Designing a nanobody against KdsC

The target is 3-deoxy-D-manno-octulosonate 8-phosphate phosphatase KdsC from Gammaproteobacteria: MQNRIEKAKKIKLLILDVDGVLTDAKLYFDEQGKEYKAFNVRDGLGIKLLQKAGIEVAVISGRASKPVELRMEMLGIKLVYLGQLDKGEAFKDIIAKVGCTADQAAHVGDDLIDLPVLIQVGLAIAVQDASEFILPYVDWQTHLTGGHGAVREVCDFILQAQGKMDGLVESFKKI

The starting nanobody, numbered sequentially along its chain: QVQLVESGGGLVQPGRSLRLSCAASGYDISDNVVAWYRQAPGKQRELVASITSSGRTKYADSVKGRFTISRDNGKNTVYLQMNSLKPEDTAVYYCNVPRYNYWGQGTQVTVSS

Predicted complex (target, then binder):
Amino acid sequence: MQNRIEKAKKIKLLILDVDGVLTDAKLYFDEQGKEYKAFNVRDGLGIKLLQKAGIEVAVISGRASKPVELRMEMLGIKLVYLGQLDKGEAFKDIIAKVGCTADQAAHVGDDLIDLPVLIQVGLAIAVQDASEFILPYVDWQTHLTGGHGAVREVCDFILQAQGKMDGLVESFKKI
Amino acid sequence: QVQLVESGGGLVQPGRSLRLSCAASGYDISDNVVAWYRQAPGKQRELVASITSSGRTKYADSVKGRFTISRDNGKNTVYLQMNSLKPEDTAVYYCNVPRYNYWGQGTQVTVSS
């Protein structure tokens, strides 16, 4: 609890998995094998608020996907690593480009492929419906599930821990 | 400096009970999974029990129903209550925080007539 708040105060970079984190754990296909993805708009606002607060957002996914590319462009996320079977290498590249330490990074994951990043970051997070086998290696499991607000929950927590949420709320109240 | 210190081990007769403690210092473990492992001579170390920050527990089949893991976050301590002890429970018991690969030094439990 207090430990989690202290870690969140240090965060300059949030790294997100896509499937099972920004989306639910389901695959959607039509009869021709065309894949669809559904993203949560509340997660989108949370990401934009982090960026406004000066916190970099990055994505690492084991899958290559055009819907993901389009969504990241809409959100202004420039550090996008798709088709990454070894997420640990992507993590090191992201840290170098942002110029922060691993202790200043947070990661939200849902499954075993996320472990190489989860074990290195200062704040390791699993979504509510994550694989039970990653839970020993995280600092926090969200209340909400992947694709259903888990990322927004993380964004709000970081902004609150850094004392930045009140200022954001006030900025939206202005007429 | 982070330390995990196990205590409460000893020599007991079969069917008796022991309570192990794992006291953490230098780090607040309340947000992390804590696990108990054991290692008998000549065997690989095995998971005995684990507890999440929310209090959800898991047990090895060999101890289920006899052992209970619990935590007291106010004391930064995790416990293993070991009831109905058997000779095959004889081992060094280790406390572990998998998130950071923290390990204690171990405490010996010997169950013998």
């Amino acid at each position: 609890m207090q430990n989690r708040i202290e870690k969140a105060k240090k965060i300059k970079l949030l790294i997100l998995d896509v499937d099972g984190v920004l989306t639910d754990a389901k695959l959607y296909f039509d009869e021709q094998g065309k894949e669809y993805k559904a993203f949560n708009v509340r997660d989108g606002l949370g990401i934009k608020l982090l960026q406004k607060a000066g916190i970099e957002v990055a994505v690492i996914s084991g899958r290559a996907s055009k819907p993901v590319e389009l969504r990241m462009e809409m959100l202004g996320i420039k550090l996008v690593y798709l088709g990454q079977l070894d997420k640990g290498e992507a993590f090191k590249d992201i840290i170098a480009k942002v110029g922060c330490t691993a202790d200043q990074a947070a990661h939200v994951g849902d499954d075993l492929i996320d472990l190489p990043v989860l074990i290195q970051v200062g704040l390791a997070i699993a979504v509510q419906d994550a694989s039970e086998f990653i839970l020993p290696y995280v600092d926090w499991q969200t209340h909400l599930t992947g694709g259903h607000g888990a990322v927004r929950e993380v964004c709000d927590f970081i902004l609150q821990a850094q004392g930045k949420m009140d200022g954001l709320v006030e900025s939206f109240k202005k007429i | 400096q982070v330390q995990l210190v196990e205590s409460g081990g000893g020599l007991v007769q079969p069917g008796r009970s022991l309570r192990l403690s794992c006291a953490a210092s230098g780090y607040d473990i309340s947000d992390n999974v804590v696990a108990w492992y054991r290692q008998a001579p000549g065997k690989q170390r095995e998971l005995v029990a684990s507890i999440t920050s929310s209090g959800r527990t898991k047990y090895a089949d060999s101890v289920k129903g006899r052992f209970t893991i619990s935590r007291d976050n106010g004391k930064n301590t995790v416990y293993l209550q070991m009831n109905s002890l058997k000779p095959e429970d004889t081992a060094v018991y280790y406390c572990n925080v998998p998130r950071y690969n923290y390990w204690g030094q171990g405490t010996q439990v010997t169950v013998s007539s």

All structures and effects on binding come from computed models of the complex, not from measurements.

1. What does D28S/D31M do to the starting design? Prediction: Affinity decreases sharply. In the binder's CDR1 loop, Asp28 originally makes a backbone hydrogen bond with target Asn3, while Asp31 forms a salt bridge with target Arg4. The variant cannot be placed reliably. Lost negative charge may be responsible, though neither substitution is tested alone.

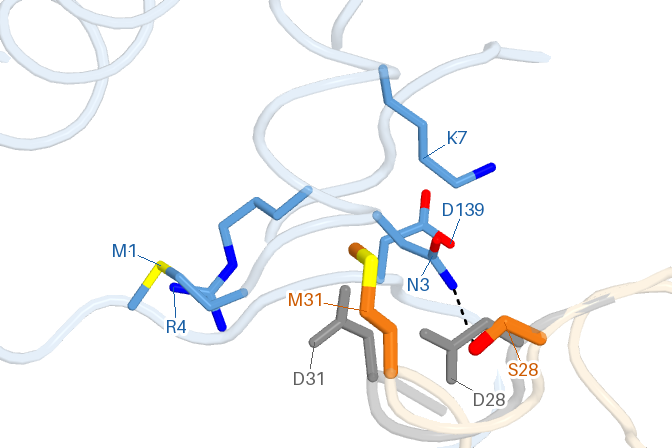
D28S/D31M near target Met1, Asn3 and Arg4, with old side chains gray, new ones orange and target residues blue. Throughout, dashed lines are the polar contacts of just the one model drawn; the description keeps to bonds found in a majority of the models.

2. How does Y27P/R99S compare with the start? Prediction: The modelled interaction gets much weaker. Binder Tyr27 had hydrogen-bonded to target Lys7. Arg99, in CDR3, had paired with target Asp139 and hydrogen-bonded to the target backbone at Leu118, Val121 and Pro136. No convincing complex emerges, perhaps because serine lacks arginine's reach and charge, or because proline distorts CDR1.

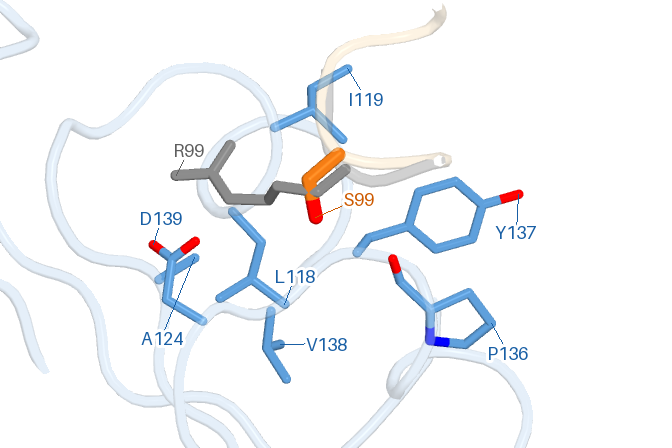
R99S laid onto the earlier pose, near target Leu118, Pro136 and Asp139.

3. What about R99S/Y100F? Prediction: The effect is strongly negative. Besides losing Arg99, the binder loses the Tyr100 hydroxyl, from a residue that hydrogen-bonds to target Lys7 and Asp139. Its position becomes uncertain, plausibly because these neighbors share a polar network around that aspartate.

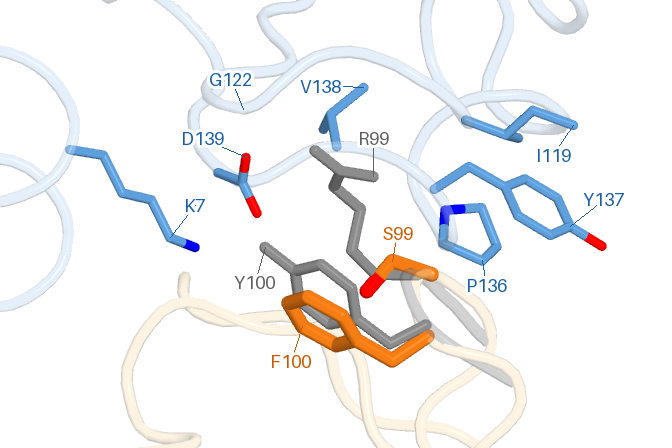
R99S/Y100F laid onto the earlier pose, near target Lys7 and Asp139.

4. Does D31E change binding? Prediction: Affinity stays about the same, so the start remains the running best. The longer Glu31 rests against target Asn3 and keeps a hydrogen bond to the Arg4 backbone. The Arg4 salt bridge, the bond to the target's Met1 backbone and binder Asn32's bond to target Asp139 disappear at no clear net cost.

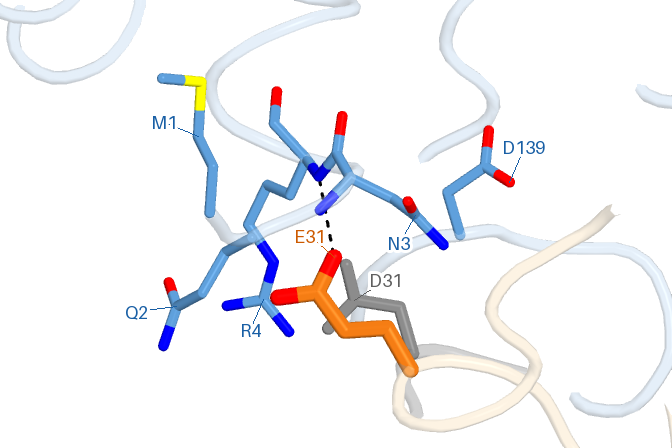
D31E beside target Met1, Asn3 and Arg4.

5. What follows from P98F? Prediction: It is expected to diminish binding greatly. Pro98 in CDR3 lies against target Pro136 and Tyr137, and with phenylalanine there the binder finds no dependable placement. The ring may be too bulky, or the loop may need proline's rigidity.

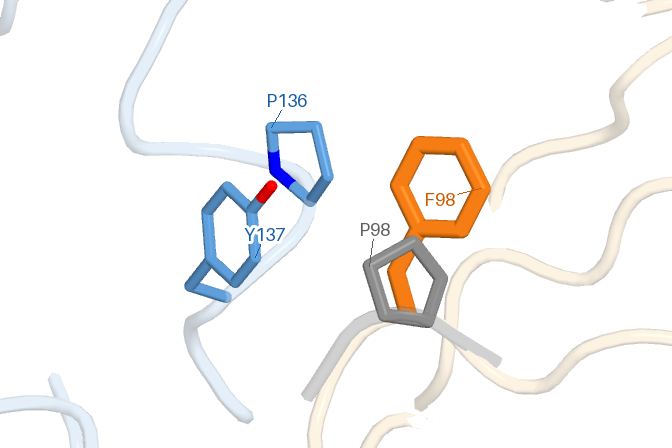
P98F beside target Pro136 and Tyr137.

6. How does D31E/V33F fare? Prediction: Affinity increases, making this the running best. In CDR1, Val33 touched only target Pro136, whereas Phe33 also reaches Leu135. Glu31 forms a salt bridge with target Arg4, while binder Asn32 again loses its hydrogen bond. Since D31E alone was neutral, the gain probably comes from phenylalanine covering more hydrophobic surface.

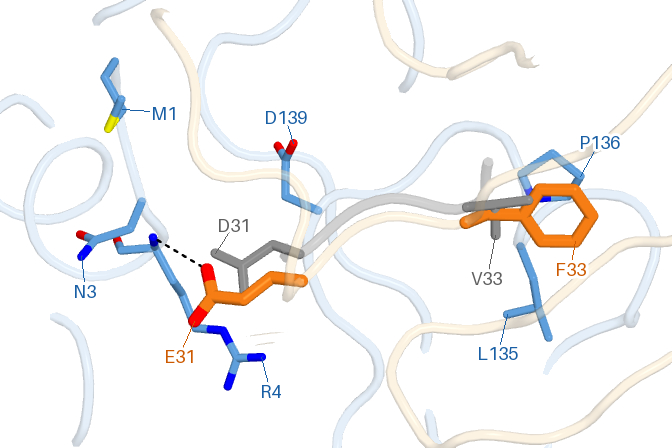
D31E/V33F with target Arg4, Leu135 and Pro136.

7. What happens when R56K/R99W is added? Prediction: The effect is strongly negative. Arg56 in CDR2 only grazed target Glu132 and Leu135, while Arg99 was extensively engaged. The variant has no reliable pose. Tryptophan's inability to form a salt bridge with target Asp139 is a likely cause, but the substitutions are not separated.

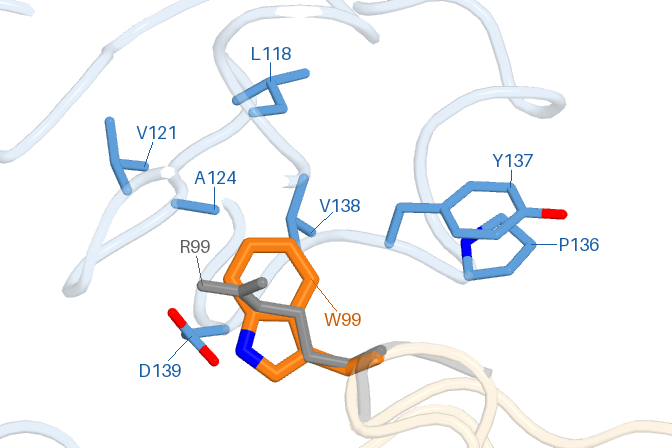
R99W laid onto the earlier pose, near target Val121, Pro136 and Asp139.

8. What does Y27S do? Prediction: The modelled interaction is essentially unchanged, and Tyr27 stays. Serine gives up the hydrogen bond to target Lys7 and makes no lasting contact of its own, suggesting that this bond contributes little.

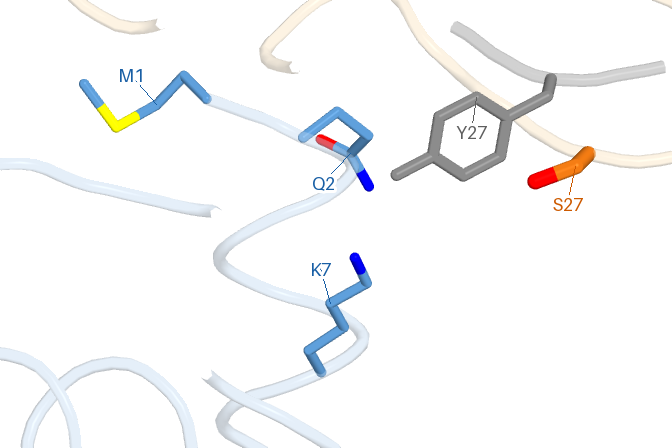
Y27S near target Met1, Gln2 and Lys7.

9. And P98W? Prediction: Affinity decreases steeply. Proline's fit against target Pro136 and Tyr137 gives way to an uncertain binding position. As with phenylalanine, crowding or an altered CDR3 shape could explain it.

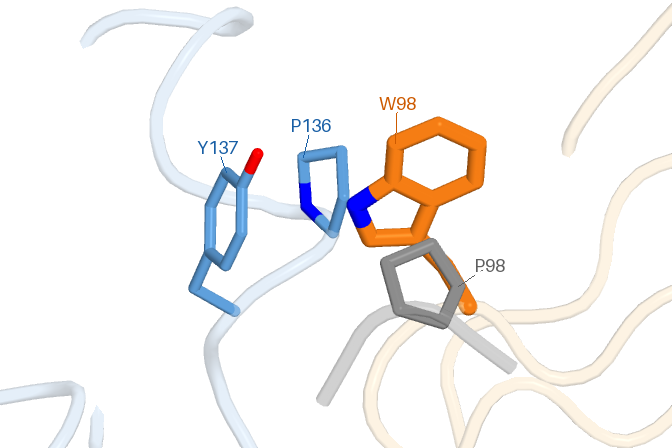
P98W beside target Pro136 and Tyr137.

10. What is the effect of Y27F/F33Y? Prediction: The modelled interaction gets weaker. Phe27 loses the hydrogen bond to target Lys7, while Tyr33 still covers target Leu135 and Pro136. Variant 8 tolerated losing that bond, so a hydroxyl beside the hydrophobic patch may be unfavorable, but the contacts do not settle the cause.

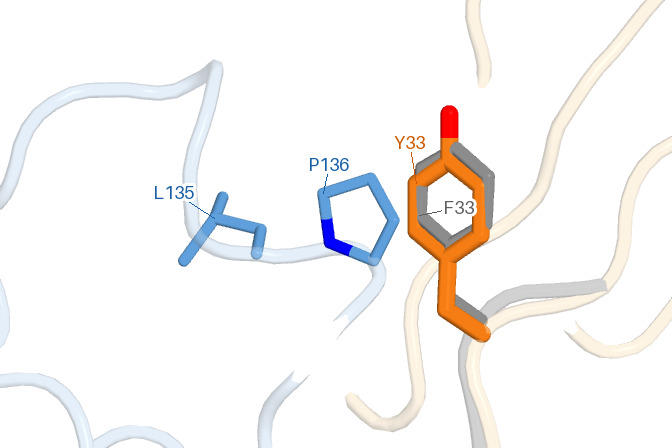
F33Y beside target Leu135 and Pro136.

11. How does E31T/F33W compare with the running best? Prediction: The pair is expected to diminish binding severely. No trustworthy complex is obtained. Threonine cannot keep the salt bridge to target Arg4, and tryptophan may be too large for phenylalanine's place on target Leu135 and Pro136. Either could be responsible.

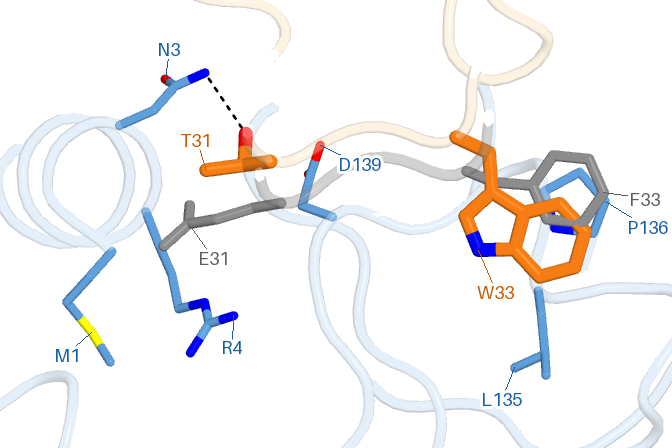
E31T/F33W with target Arg4, Leu135 and Pro136.

12. What comes of F33Q/P98L? Prediction: Affinity decreases greatly. Binder Phe33 and Pro98 together covered target Leu135, Pro136 and Tyr137, and without them the binder has no well-defined position. Polar glutamine probably suits this patch poorly, and leucine may disturb the loop.

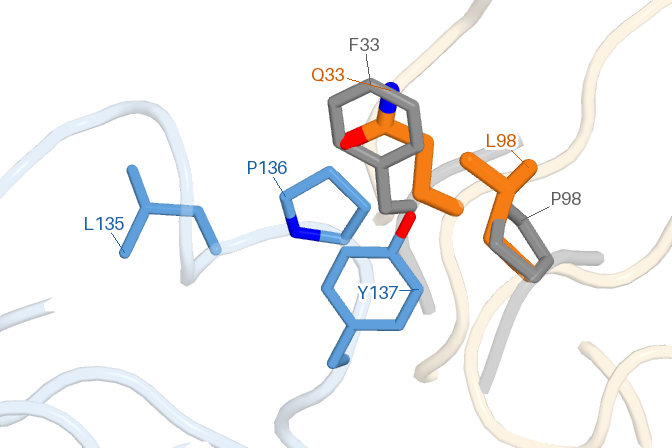
F33Q/P98L with target Leu135, Pro136 and Tyr137.

13. Does N32L make a difference? Prediction: The effect is positive, and the substitution is carried forward. Asn32 in CDR1 had only brushed target Val138 and Asp139. Leucine packs against Asp139, and binder Arg99 regains a hydrogen bond to the target's Leu118 backbone. A snugger fit may replace a polar group that was no longer bonding to the target.

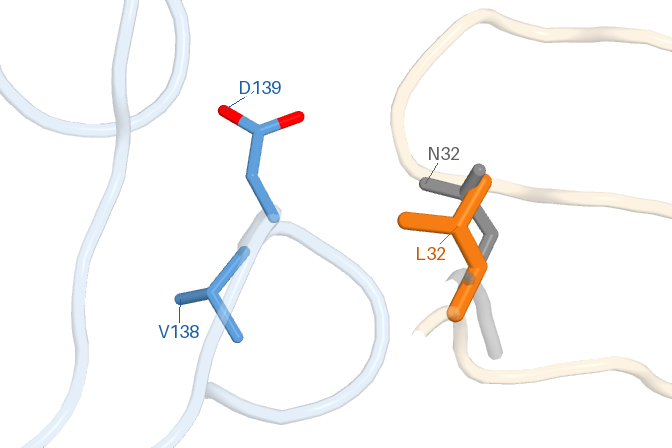
N32L beside target Val138 and Asp139.

14. What does Y27H do? Prediction: Affinity decreases. Tyr27 now leans on target Asn3, but the smaller histidine scarcely reaches Asn3 or Lys7. Binder Glu31 also stops packing against target Arg4, suggesting a looser CDR1 fit.

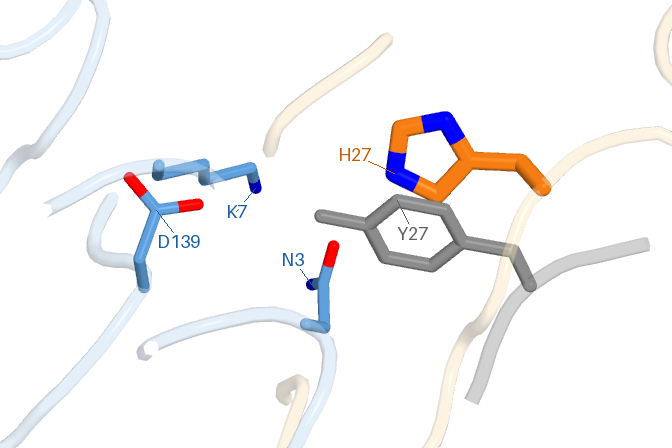
Y27H near target Asn3 and Lys7.

15. What does Y27H/S53G do? Prediction: The modelled interaction gets stronger, and both substitutions join the running best. His27 keeps tyrosine's packing on target Asn3 and adds a hydrogen bond. Binder Asp28 gains bonds to the target backbone at Met1 and Gln2, although others are lost, including binder Tyr100's to target Lys7. In CDR2, Ser53 only skimmed target Gln141, and glycine makes no stable contact. Comparison with variant 14 shows that S53G helps alongside His27, but its own contacts do not explain why.

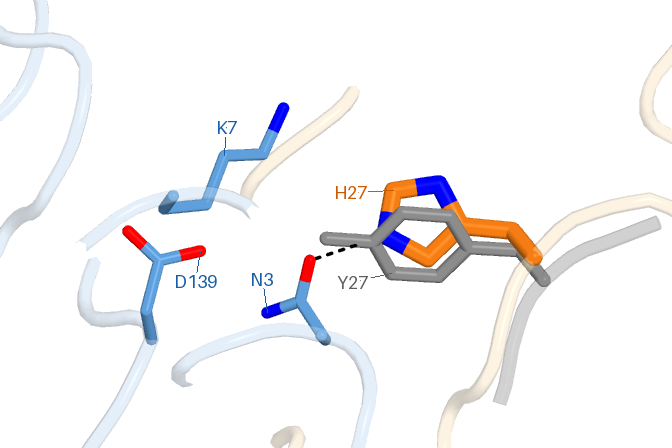
Y27H with target Asn3, Lys7 and Asp139.

16. How does S30I/L32I fare? Prediction: The effect is strongly negative. In CDR1, Ile30 loses serine's hydrogen bond to the target's Met1 backbone, and Ile32 hardly meets target Asp139, where leucine had packed. Binder Asp28 and Glu31 also lose contacts. Side chains that branch close to the backbone may fit this loop badly.

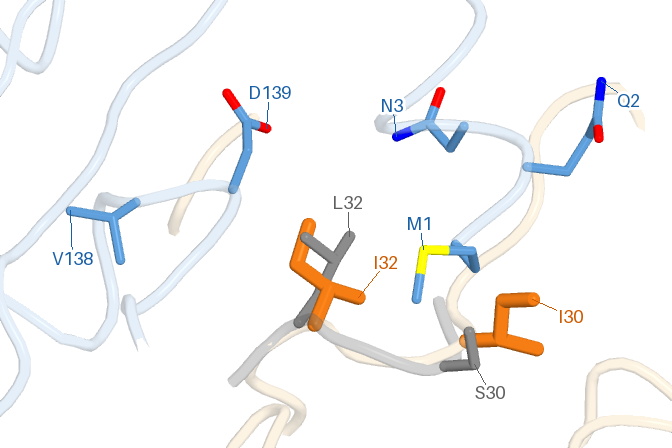
S30I/L32I near target Met1, Val138 and Asp139.

17. What about D28G/R99K? Prediction: Affinity decreases sharply, so neither substitution is kept. Gly28 loses aspartate's hydrogen bonds to the target's N-terminal backbone. Lys99 preserves the salt bridge to target Asp139, but loses the bonds to Leu118 and Val121 and brings its charge close to target Lys7. Charge alone may not replace arginine, though D28G could also account for the loss.

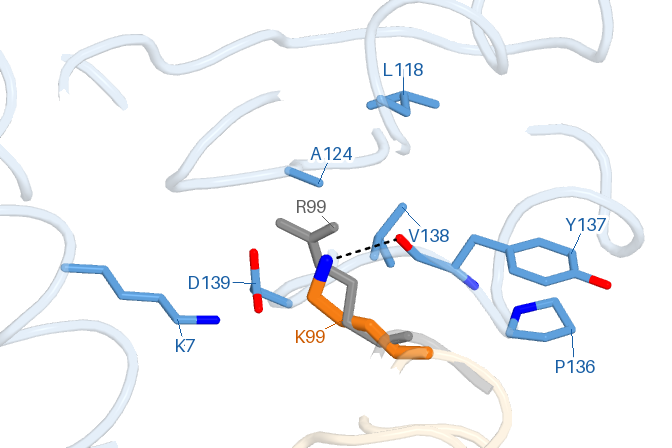
R99K near target Lys7, Leu118 and Asp139.

The best design overall is variant 15, carrying Y27H/D31E/N32L/V33F/S53G and predicted to bind far better than the start: QVQLVESGGGLVQPGRSLRLSCAASGHDISELFVAWYRQAPGKQRELVASITGSGRTKYADSVKGRFTISRDNGKNTVYLQMNSLKPEDTAVYYCNVPRYNYWGQGTQVTVSS

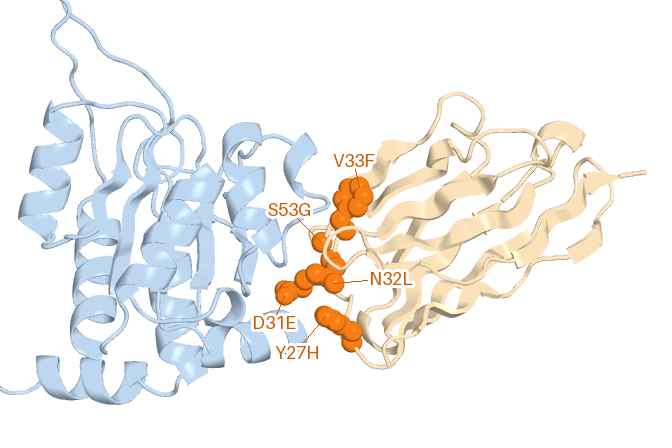
The final complex, with the target pale blue, the binder pale orange and side chains that differ from the start as orange spheres.

The predictions favor a binder that grips KdsC mainly through CDR1 and CDR3. In CDR3, they favor proline at 98 against target Pro136 and Tyr137, arginine at 99 to reach both target Asp139 and the nearby backbone, and tyrosine at 100 to hydrogen-bond to Asp139. The evidence for 99 and 100 comes only from paired substitutions. In CDR1, they favor phenylalanine at 33 over target Leu135 and Pro136, leucine at 32 for packing, and acidic residues at 28 and 31, with serine at 30, facing the target's N-terminus and Arg4. Histidine at 27 is favored only together with glycine at 53. Binder Lys58 pairs with target Glu132 but is never varied.

The models argue against bulky replacements for Pro98. More tentatively, they argue against replacing Arg99, removing the CDR1 negative charges, putting a more polar or larger side chain in place of Phe33, and combining isoleucines at 30 and 32.